The target is a LytTr DNA-binding domain-containing protein from Eubacterium aggregans.

Target sequence: MFITAFTQYMRMALDIHAFGFLDKPIDQKAIDDIMSDFLHYQEAQGGEALPFKTKDGLRMIYPKDILYFERQHRAIHLVMSAERFWINTPTLSAVMDQMADHDFYQIHRSYIISLKHIVRIQRETVLLENGASLPLAKGRAAEFRQVYMGQMEKRW

Starting nanobody binder, numbered sequentially along the chain: QVQLQESGGGLVQAGGSLRLSCAASGRTSDIFKMGWFRQAPGKEREFVATVRLSDDSTVYADFVKGRFTLSRDNAKNMVYLQMNSLKPEDTAVYYCGARALIETEDELYVPVYWGQGTQVTVSS

Predicted structure:
């Protein structure tokens, strides 16, 4: 269990709890329940999941299932193979901070992709496993290729 | 472009040994990593061992460390898995895998190739 994932979960869960019930104080039982849910989720799913605030509440998402993040106007989409949804994270910089240990890279001003779902890197685009072709910023291409090749050396 | 052929599987009693072999053919010069995976009935394919071809560094799954040894023969494009102290839970189809790195002027990609698999059955 990574300290960062736990801290993010606790912060988001306590924020939702505080904003969602202003007529109840946060007590030890509420804290214990939040902790128990986090530990159970991490253990039952066999890996680290990260929290994201959405319009429908807190969602726990495994980084391995995320294909990319896309900024449109003032909001950010989290995109997976079967679904996409808006998250309350304010900037792509904040997304990169949250995903720092999970093999993500910002390939364009508007796109952060998973390094684990790339089919092909081309001159101006990156092709992902779901068929998406995302723009690759010219000034980032050389570093991106080196980062990607380094990740291929580490994983199978 | 790359073909992988496994051999050496079979039936063996618990405590016994088997040696699996994987022969790579075709455009093998782009291969930078080879390894072994296994899949038991009703389970997902799981990592067993891998070797990086540039320096022969190896990685083993925790469950097989100490019992299995990966080696290779560069001259023959062969990778071997020596399996000792076999247990009934080692029963699975064992697959050889290879990763290639293909870089052209315009593209970079890393395809994965798999063999057809070889059955290992360990009786109690």
């Amino acid at each position: 269990m990574f300290i960062t994932a736990f801290t993010q979960y606790m912060r988001m869960a306590l924020d939702i709890h505080a904003f969602g019930f202003l007529d109840k104080p946060i007590d030890q039982k509420a804290i214990d329940d939040i902790m128990s849910d986090f530990l159970h989720y991490q253990e039952a799913q066999g890996g680290e999941a990260l929290p994201f605030k959405t319009k429908d509440g807190l969602r726990m998402i495994y980084p391995k299932d995320i294909l990319y993040f896309e900024r449109q106007h003032r909001a950010i989409h989290l995109v997976m193979s079967a679904e996409r949804f808006w998250i309350n994270t304010p900037t792509l910089s904040a997304v990169m901070d949250q995903m720092a240990d999970h093999d993500f890279y910002q390939i364009h001003r508007s796109y952060i992709i998973s390094l684990k779902h790339i089919v092909r890197i081309q001159r101006e685009t990156v092709l992902l496993e779901n068929g998406a072709s995302l723009p690759l910023a010219k000034g980032r291409a050389a570093e991106f290729r080196q980062v990607y090749m380094g990740q291929m050396e580490k994983r199978w | 472009q790359v073909q992988l052929q496994e051999s050496g599987g079979g039936l063996v009693q618990a405590g016994g040994s088997l040696r699996l072999s994987c022969a790579a053919s075709g455009r093998t010069s782009d291969i930078f990593k080879m390894g072994w995976f296994r899949q038991a009935p009703g389970k997902e394919r799981e990592f067993v061992a891998t070797v990086r071809l540039s320096d022969d560094s190896t990685v083993y799954a925790d469950f097989v460390k100490g019992r299995f040894t990966l080696s290779r023969d560069n001259a023959k494009n062969m990778v071997y898995l020596q399996m000792n102290s076999l247990k009934p839970e080692d029963t699975a189809v064992y697959y050889c895998g290879a990763r290639a790195l293909i870089e052209t002027e315009d593209e970079l990609y890393v395809p994965v190739y798999w063999g057809q698999g070889t059955q290992v059955t360990v009786s109690s």

All structures and effects on binding are computational estimates that have not been tested by experiment.

## Step 1: Position 33

The mutation p.Lys33Glu reverses a charge in the binder's CDR1, where lysine hydrogen-bonds to the backbone of target Arg155 and packs against Trp156. The predicted result is an improvement on the starting sequence. Glu33 keeps only the Trp156 contact. Binder Arg99 shifts its hydrogen bond from the backbone of target Trp156 to that of Lys154, and binder Val59 meets target Arg155, while binder Glu103 loses its salt bridge to target Arg145. The benefit may come from this rearrangement, and the variant becomes the parent sequence.

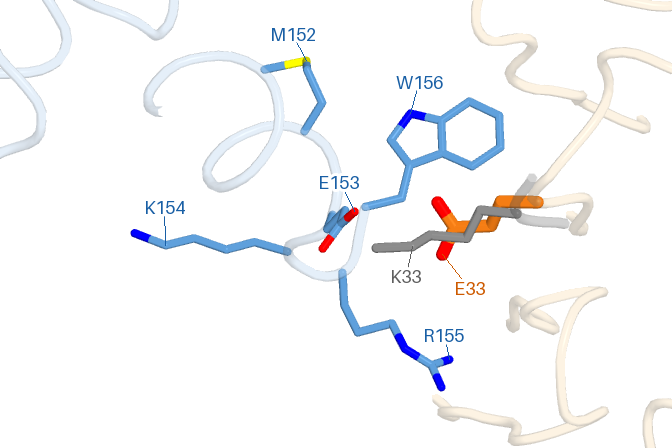
Binder mutation p.Lys33Glu, with the old side chain in gray, the new one in orange and target residues Met152 to Trp156 in blue. Each close-up shows one of several predicted models, with close polar atoms joined by dashes; the text goes by what most predictions agree on, which may be fewer bonds.

## Step 2: Positions 33, 101 and 103

Three mutations enter together as p.Glu33Arg/p.Leu101Phe/p.Glu103Met. Beforehand, Glu33 rests against target Trp156, while in CDR3 Leu101 contacts target Met149 and Glu103 only grazes it. The combination makes predicted binding stronger. Arg33 hydrogen-bonds to the backbone of target Glu153 and Lys154 and lies against Arg155 and Trp156. Phe101 covers target Met149, Met152 and Glu153, and Met103 settles against Met149. Arginine suits exposed backbone carbonyls, and nonpolar side chains suit a methionine-rich helix face, but their individual contributions cannot be separated. All three join the parent sequence.

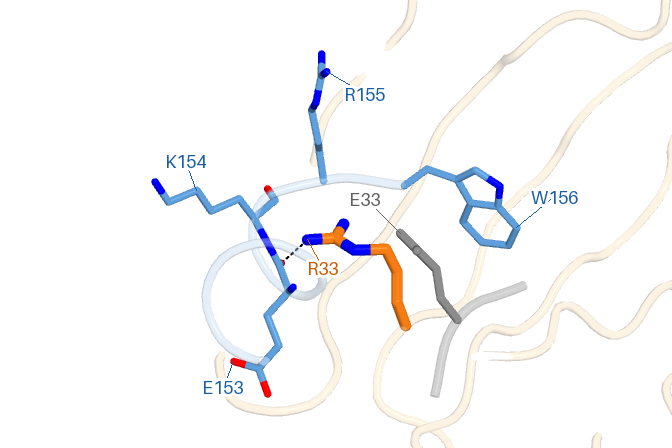
Binder mutation p.Glu33Arg beside target Glu153, Lys154, Arg155 and Trp156.

## Step 3: Position 50

In CDR2, p.Thr50Phe replaces a threonine that makes marginal contact with target Trp156. For this binder, the mutation is predicted to hinder binding severely. Phe50 reaches target Arg155 and Trp156. Binder Arg33 gains a salt bridge to target Glu153 but loses its Lys154 hydrogen bond and Arg155 contact. The ring may disturb the fit around the target's C-terminal end, and it is not retained.

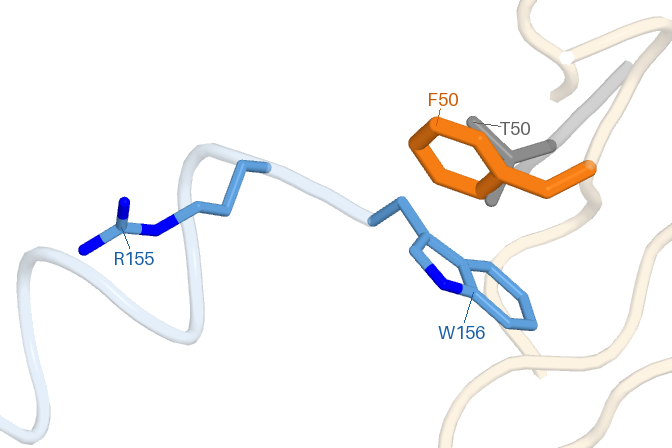
Binder mutation p.Thr50Phe beside target Arg155 and Trp156.

## Step 4: Position 97

The mutation p.Gly97Met adds a side chain at the base of CDR3, where glycine lightly brushes target Trp156. It pushes predicted binding downward. Met97 finds no stable target contact, and Trp156 trades binder Arg99 and Trp114 for Phe47 and Thr50 as packing partners. The added bulk plausibly shifts the tryptophan within its pocket. The parent sequence keeps Gly97.

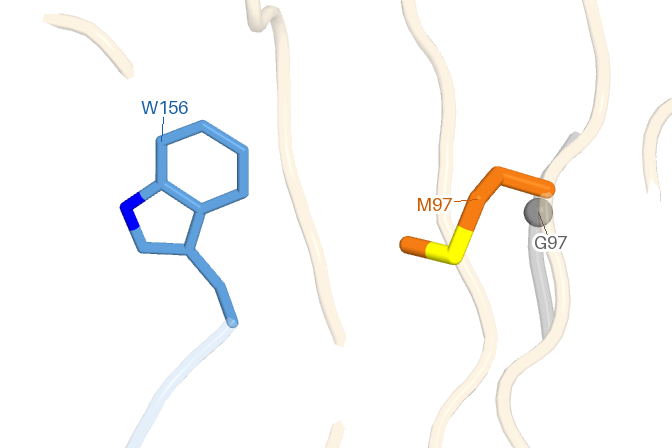
Binder mutation p.Gly97Met near target Trp156.

## Step 5: Position 50

The mutation p.Thr50Ala shortens the binder side chain at the edge of target Trp156. The modeled effect is a probable loss in affinity. Ala50 contacts Trp156, but binder Trp114 no longer does. As both a smaller and a larger residue fare worse, threonine may be the size that best positions the tryptophan in this parent sequence, and it stays.

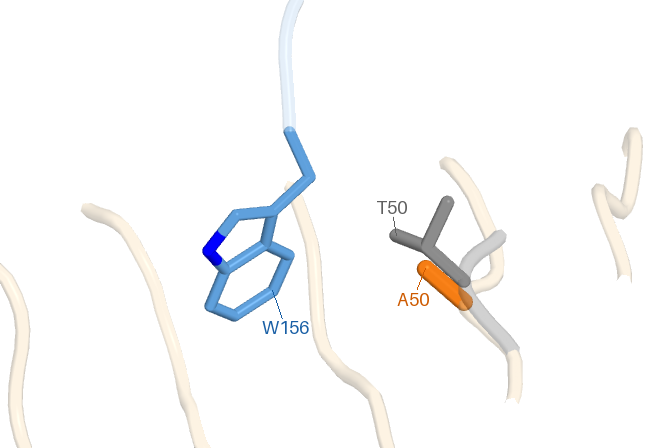
Binder mutation p.Thr50Ala beside target Trp156.

## Step 6: Position 107

In CDR3, p.Glu107Gln neutralizes a residue that lies against target Arg120 and Gln122 and forms a salt bridge with Arg120. The computed verdict is sharply reduced binding. The variant cannot be placed reliably on the target, so its contacts are unknown. Glutamine nearly matches glutamate in shape, which points to the lost charge as the cause. Glu107 is kept.

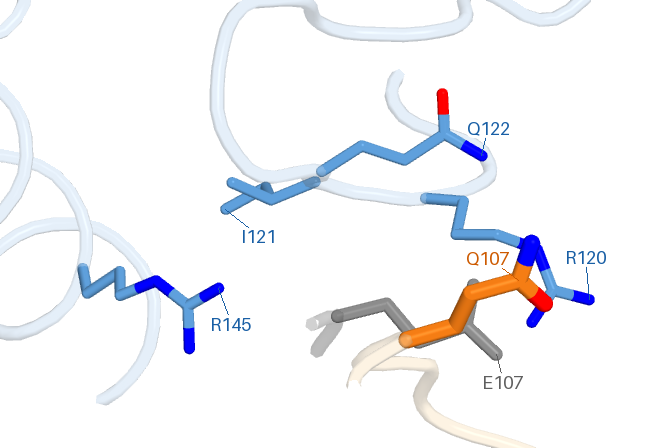
Binder mutation p.Glu107Gln, overlaid on the parent pose, with target Arg120, Ile121, Gln122 and Arg145.

## Step 7: Position 109

The mutation p.Tyr109Lys replaces a CDR3 ring that lies against target Arg120. The prediction is a large regression from the parent sequence. Again, no dependable binding pose emerges. An aromatic ring can interact favorably with arginine, whereas lysine probably brings repulsion between like charges. Tyr109 remains.

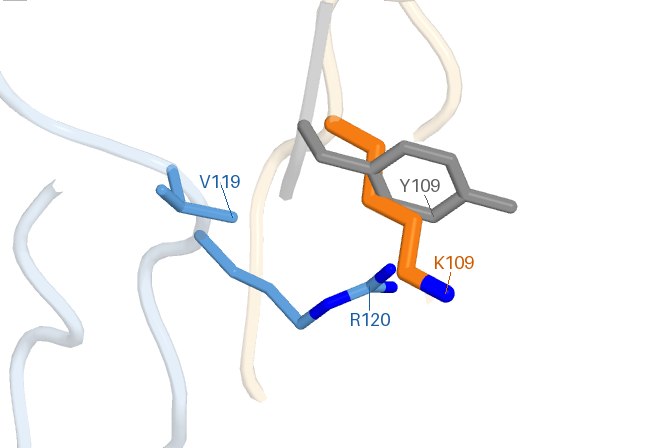
Binder mutation p.Tyr109Lys, overlaid on the parent pose, with target Val119 and Arg120.

## Step 8: Position 106

The mutation p.Asp106Glu lengthens a CDR3 residue that holds target Arg123 through a salt bridge and a hydrogen bond between backbones. Predicted binding is essentially no different. Glu106 preserves both interactions, suggesting that the flexible arginine accommodates either length. The parent sequence keeps Asp106.

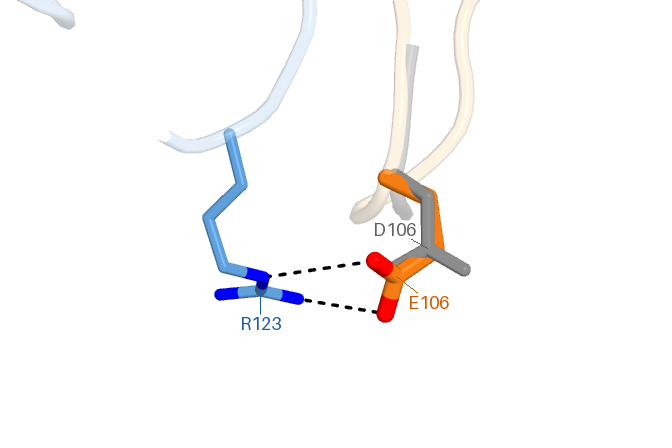
Binder mutation p.Asp106Glu beside target Arg123.

## Step 9: Position 101

The mutation p.Phe101Trp enlarges the binder ring that covers target Met149, Met152 and Glu153. In the model, it hinders binding. Trp101 touches the same residues, so the contacts do not explain the decline, although the larger ring may fit the helix less closely. Phe101 stays.

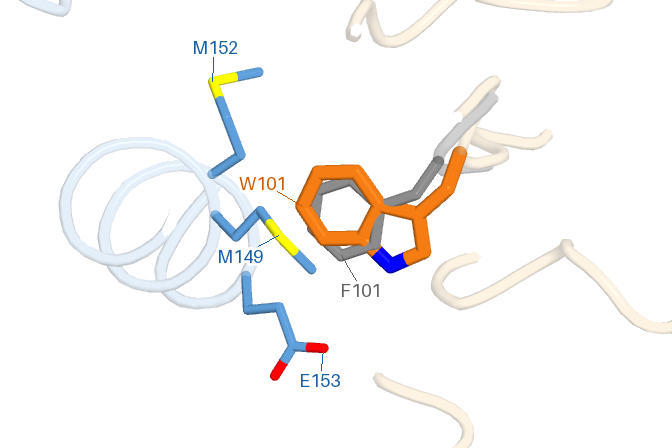
Binder mutation p.Phe101Trp beside target Met149, Met152 and Glu153.

## Step 10: Position 111

The mutation p.Pro111Ala alters a CDR3 residue with no persistent target contact. It moves predicted binding upward. Ala111 also stays clear of the target, but binder Arg99 gains a hydrogen bond to the backbone of target Arg155. Removing the rigid proline may let the loop settle more favorably. Ala111 enters the parent sequence.

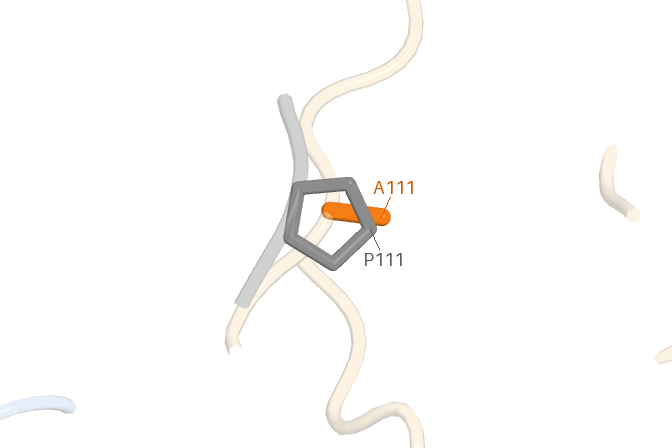
Binder mutation p.Pro111Ala, with no target residue close enough to be drawn.

## Step 11: Position 50

The mutation p.Thr50Phe is now applied to the Ala111 parent sequence, whose threonine still only skims target Trp156. The estimate is a probable large loss in affinity. Phe50 meets Trp156, and binder Arg52 gains hydrogen bonds to the backbone of target Glu153 and Lys154. However, binder Arg99 loses its bonds to target Arg155 and Trp156, and binder Arg33 loses its bond to Lys154. The ring again appears to unsettle this network and is discarded.

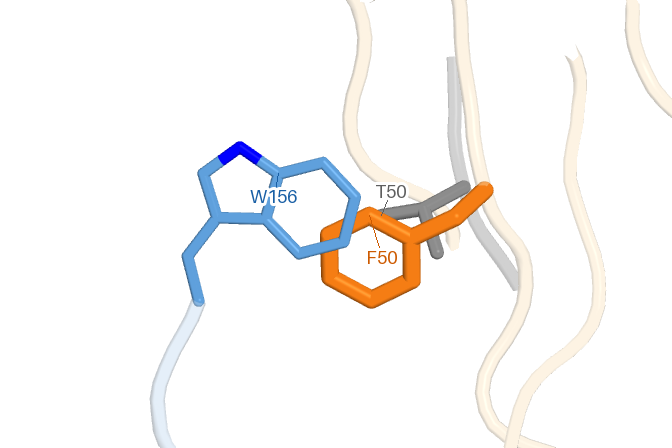
Binder mutation p.Thr50Phe beside target Trp156.

## Step 12: Position 107

The mutation p.Glu107Asp shortens the binder side chain that contacts target Arg120 and forms a salt bridge with it. The computed verdict is roughly unchanged binding. Asp107 keeps both interactions. Together with the glutamine result, this suggests that charge matters more than length here. The parent sequence keeps Glu107.

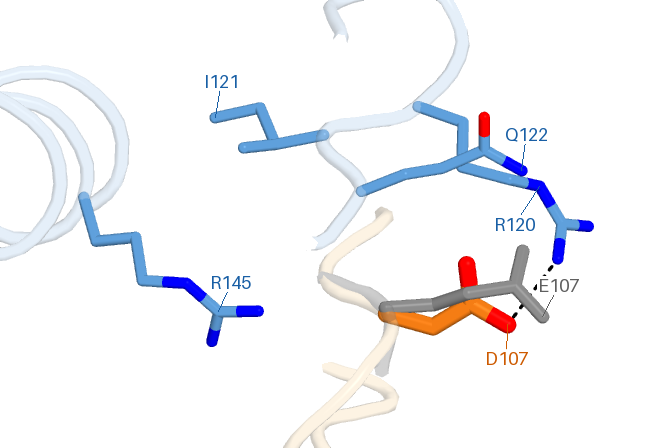
Binder mutation p.Glu107Asp with target Arg120, Ile121, Gln122 and Arg145.

## Step 13: Positions 50, 99 and 112

The next variant is p.Thr50Phe/p.Arg99Leu/p.Val112Glu. Beforehand, Thr50 and CDR3 residue Val112 graze target Trp156, while Arg99 packs against it and hydrogen-bonds to the backbone of Arg155 and Trp156. The predicted result is a regression from the parent sequence. Phe50 contacts Trp156, but neither Leu99 nor Glu112 engages the target consistently. Binder Arg52 takes over from Arg33 in bonding to target Glu153 and Lys154. Leucine cannot replace arginine's side-chain hydrogen bonds, which may contribute, although the decline is smaller than with Phe50 alone. None of the three is retained.

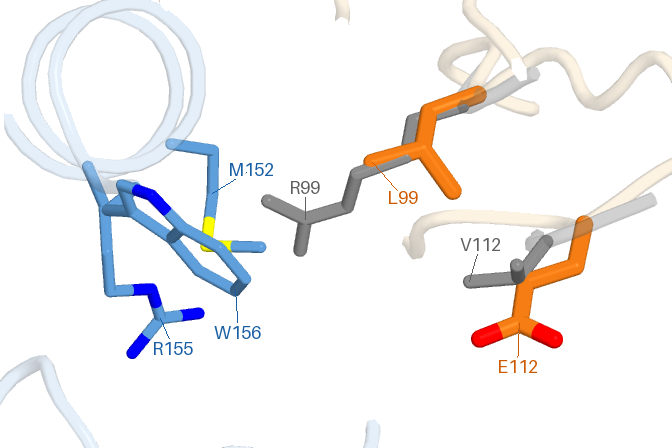
Binder mutations p.Arg99Leu/p.Val112Glu with target Met152, Arg155 and Trp156.

## Step 14: Positions 50, 97 and 107

The variant p.Thr50Phe/p.Gly97Met/p.Glu107Asp changes two residues bordering target Trp156 and the salt-bridge partner of target Arg120. It leaves predicted binding about the same. Phe50 contacts Trp156, Met97 has no lasting target contact, and Asp107 maintains the salt bridge. Binder Arg33 moves to the backbone of target Met152, leaving Glu153 and Lys154 to binder Arg52. Phe50 and Met97 are each unfavorable alone, so the mutations may compensate for one another, though the contacts do not show how. The parent sequence is unchanged.

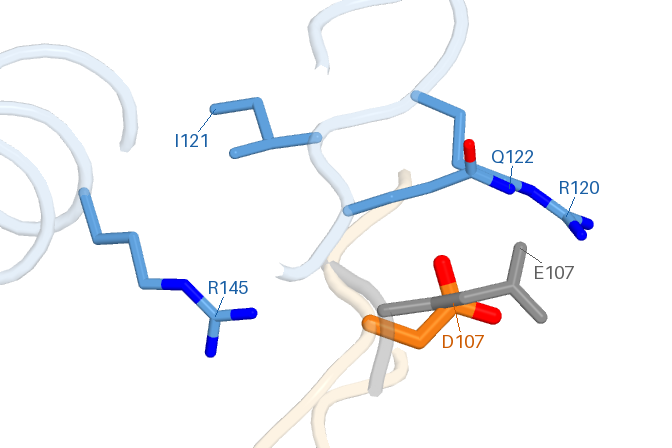
Binder mutation p.Glu107Asp, from the combined variant, with target Arg120, Ile121, Gln122 and Arg145.

## Step 15: Positions 33, 101 and 107

The variant p.Arg33Gln/p.Phe101Lys/p.Glu107Tyr alters three contact sites. Arg33 bonds to the target backbone from Glu153 to Arg155 and touches Trp156, Phe101 covers target Met149, Met152 and Glu153, and Glu107 pairs with target Arg120. The combination is predicted to hinder binding severely. Gln33 retains only Trp156, Lys101 retains only Met149, and Tyr107 lies against Arg120 and Gln122 without a salt bridge. Lost hydrogen bonds, nonpolar coverage and charge pairing could all contribute. The variant is not carried forward.

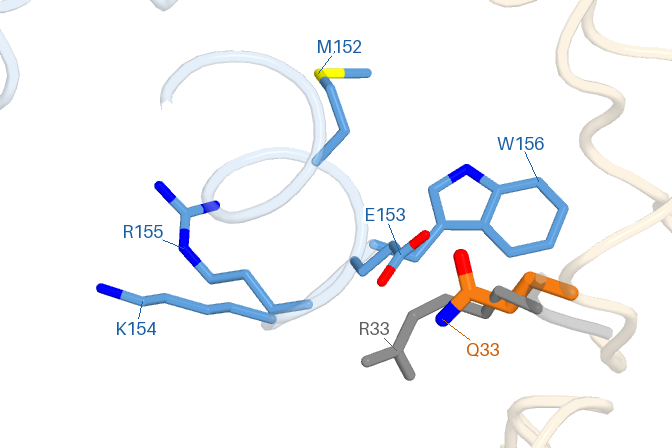
Binder mutation p.Arg33Gln with target residues Met152 to Trp156.

## Final design

The best design comes from step 10 and differs from the start by p.Lys33Arg/p.Leu101Phe/p.Glu103Met/p.Pro111Ala. It is predicted to bind far better than the starting nanobody, with a confidently modeled interface.

Final sequence: QVQLQESGGGLVQAGGSLRLSCAASGRTSDIFRMGWFRQAPGKEREFVATVRLSDDSTVYADFVKGRFTLSRDNAKNMVYLQMNSLKPEDTAVYYCGARAFIMTEDELYVAVYWGQGTQVTVSS

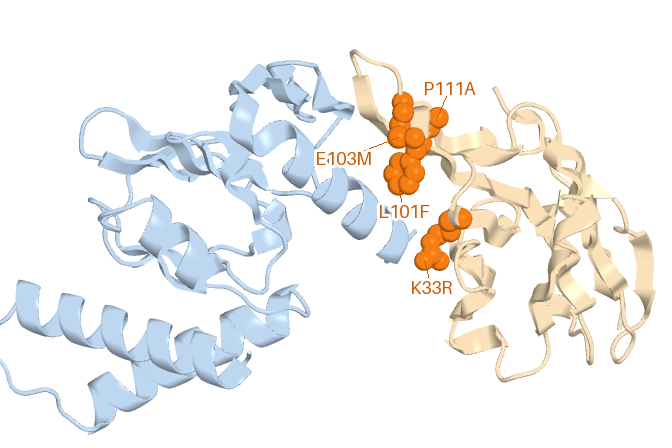
The final complex, with the target in pale blue, the binder in pale orange and side chains that differ from the start as orange spheres.

## What the predictions favor

At the target's strand and adjoining loop, the predictions favor acidic residues at binder positions 106 and 107, facing Arg123 and Arg120, with either aspartate or glutamate tolerated. They also favor tyrosine at 109 against Arg120. Removing the charge at 107 or placing lysine at 109 carries a large predicted penalty.

The target helix bearing Tyr148, Met149 and Met152 is matched by nonpolar binder residues: Phe32, Phe101, Met103, Leu108 and Val110. Leu108 also bonds backbone to backbone with target Ile121. Of these positions, only 101 is varied alone, and there phenylalanine is preferred to tryptophan.

At the target's C-terminal end, the best model uses binder Arg33 and Arg99 to hydrogen-bond to the backbone from Glu153 to Trp156, while framework residues Phe37 and Trp114 pack against Trp156. Nearby Thr50 and Gly97 are best kept, since every single substitution tried there lowers predicted binding, even when it adds a contact. Away from the target surface, alanine is favored over proline at binder position 111.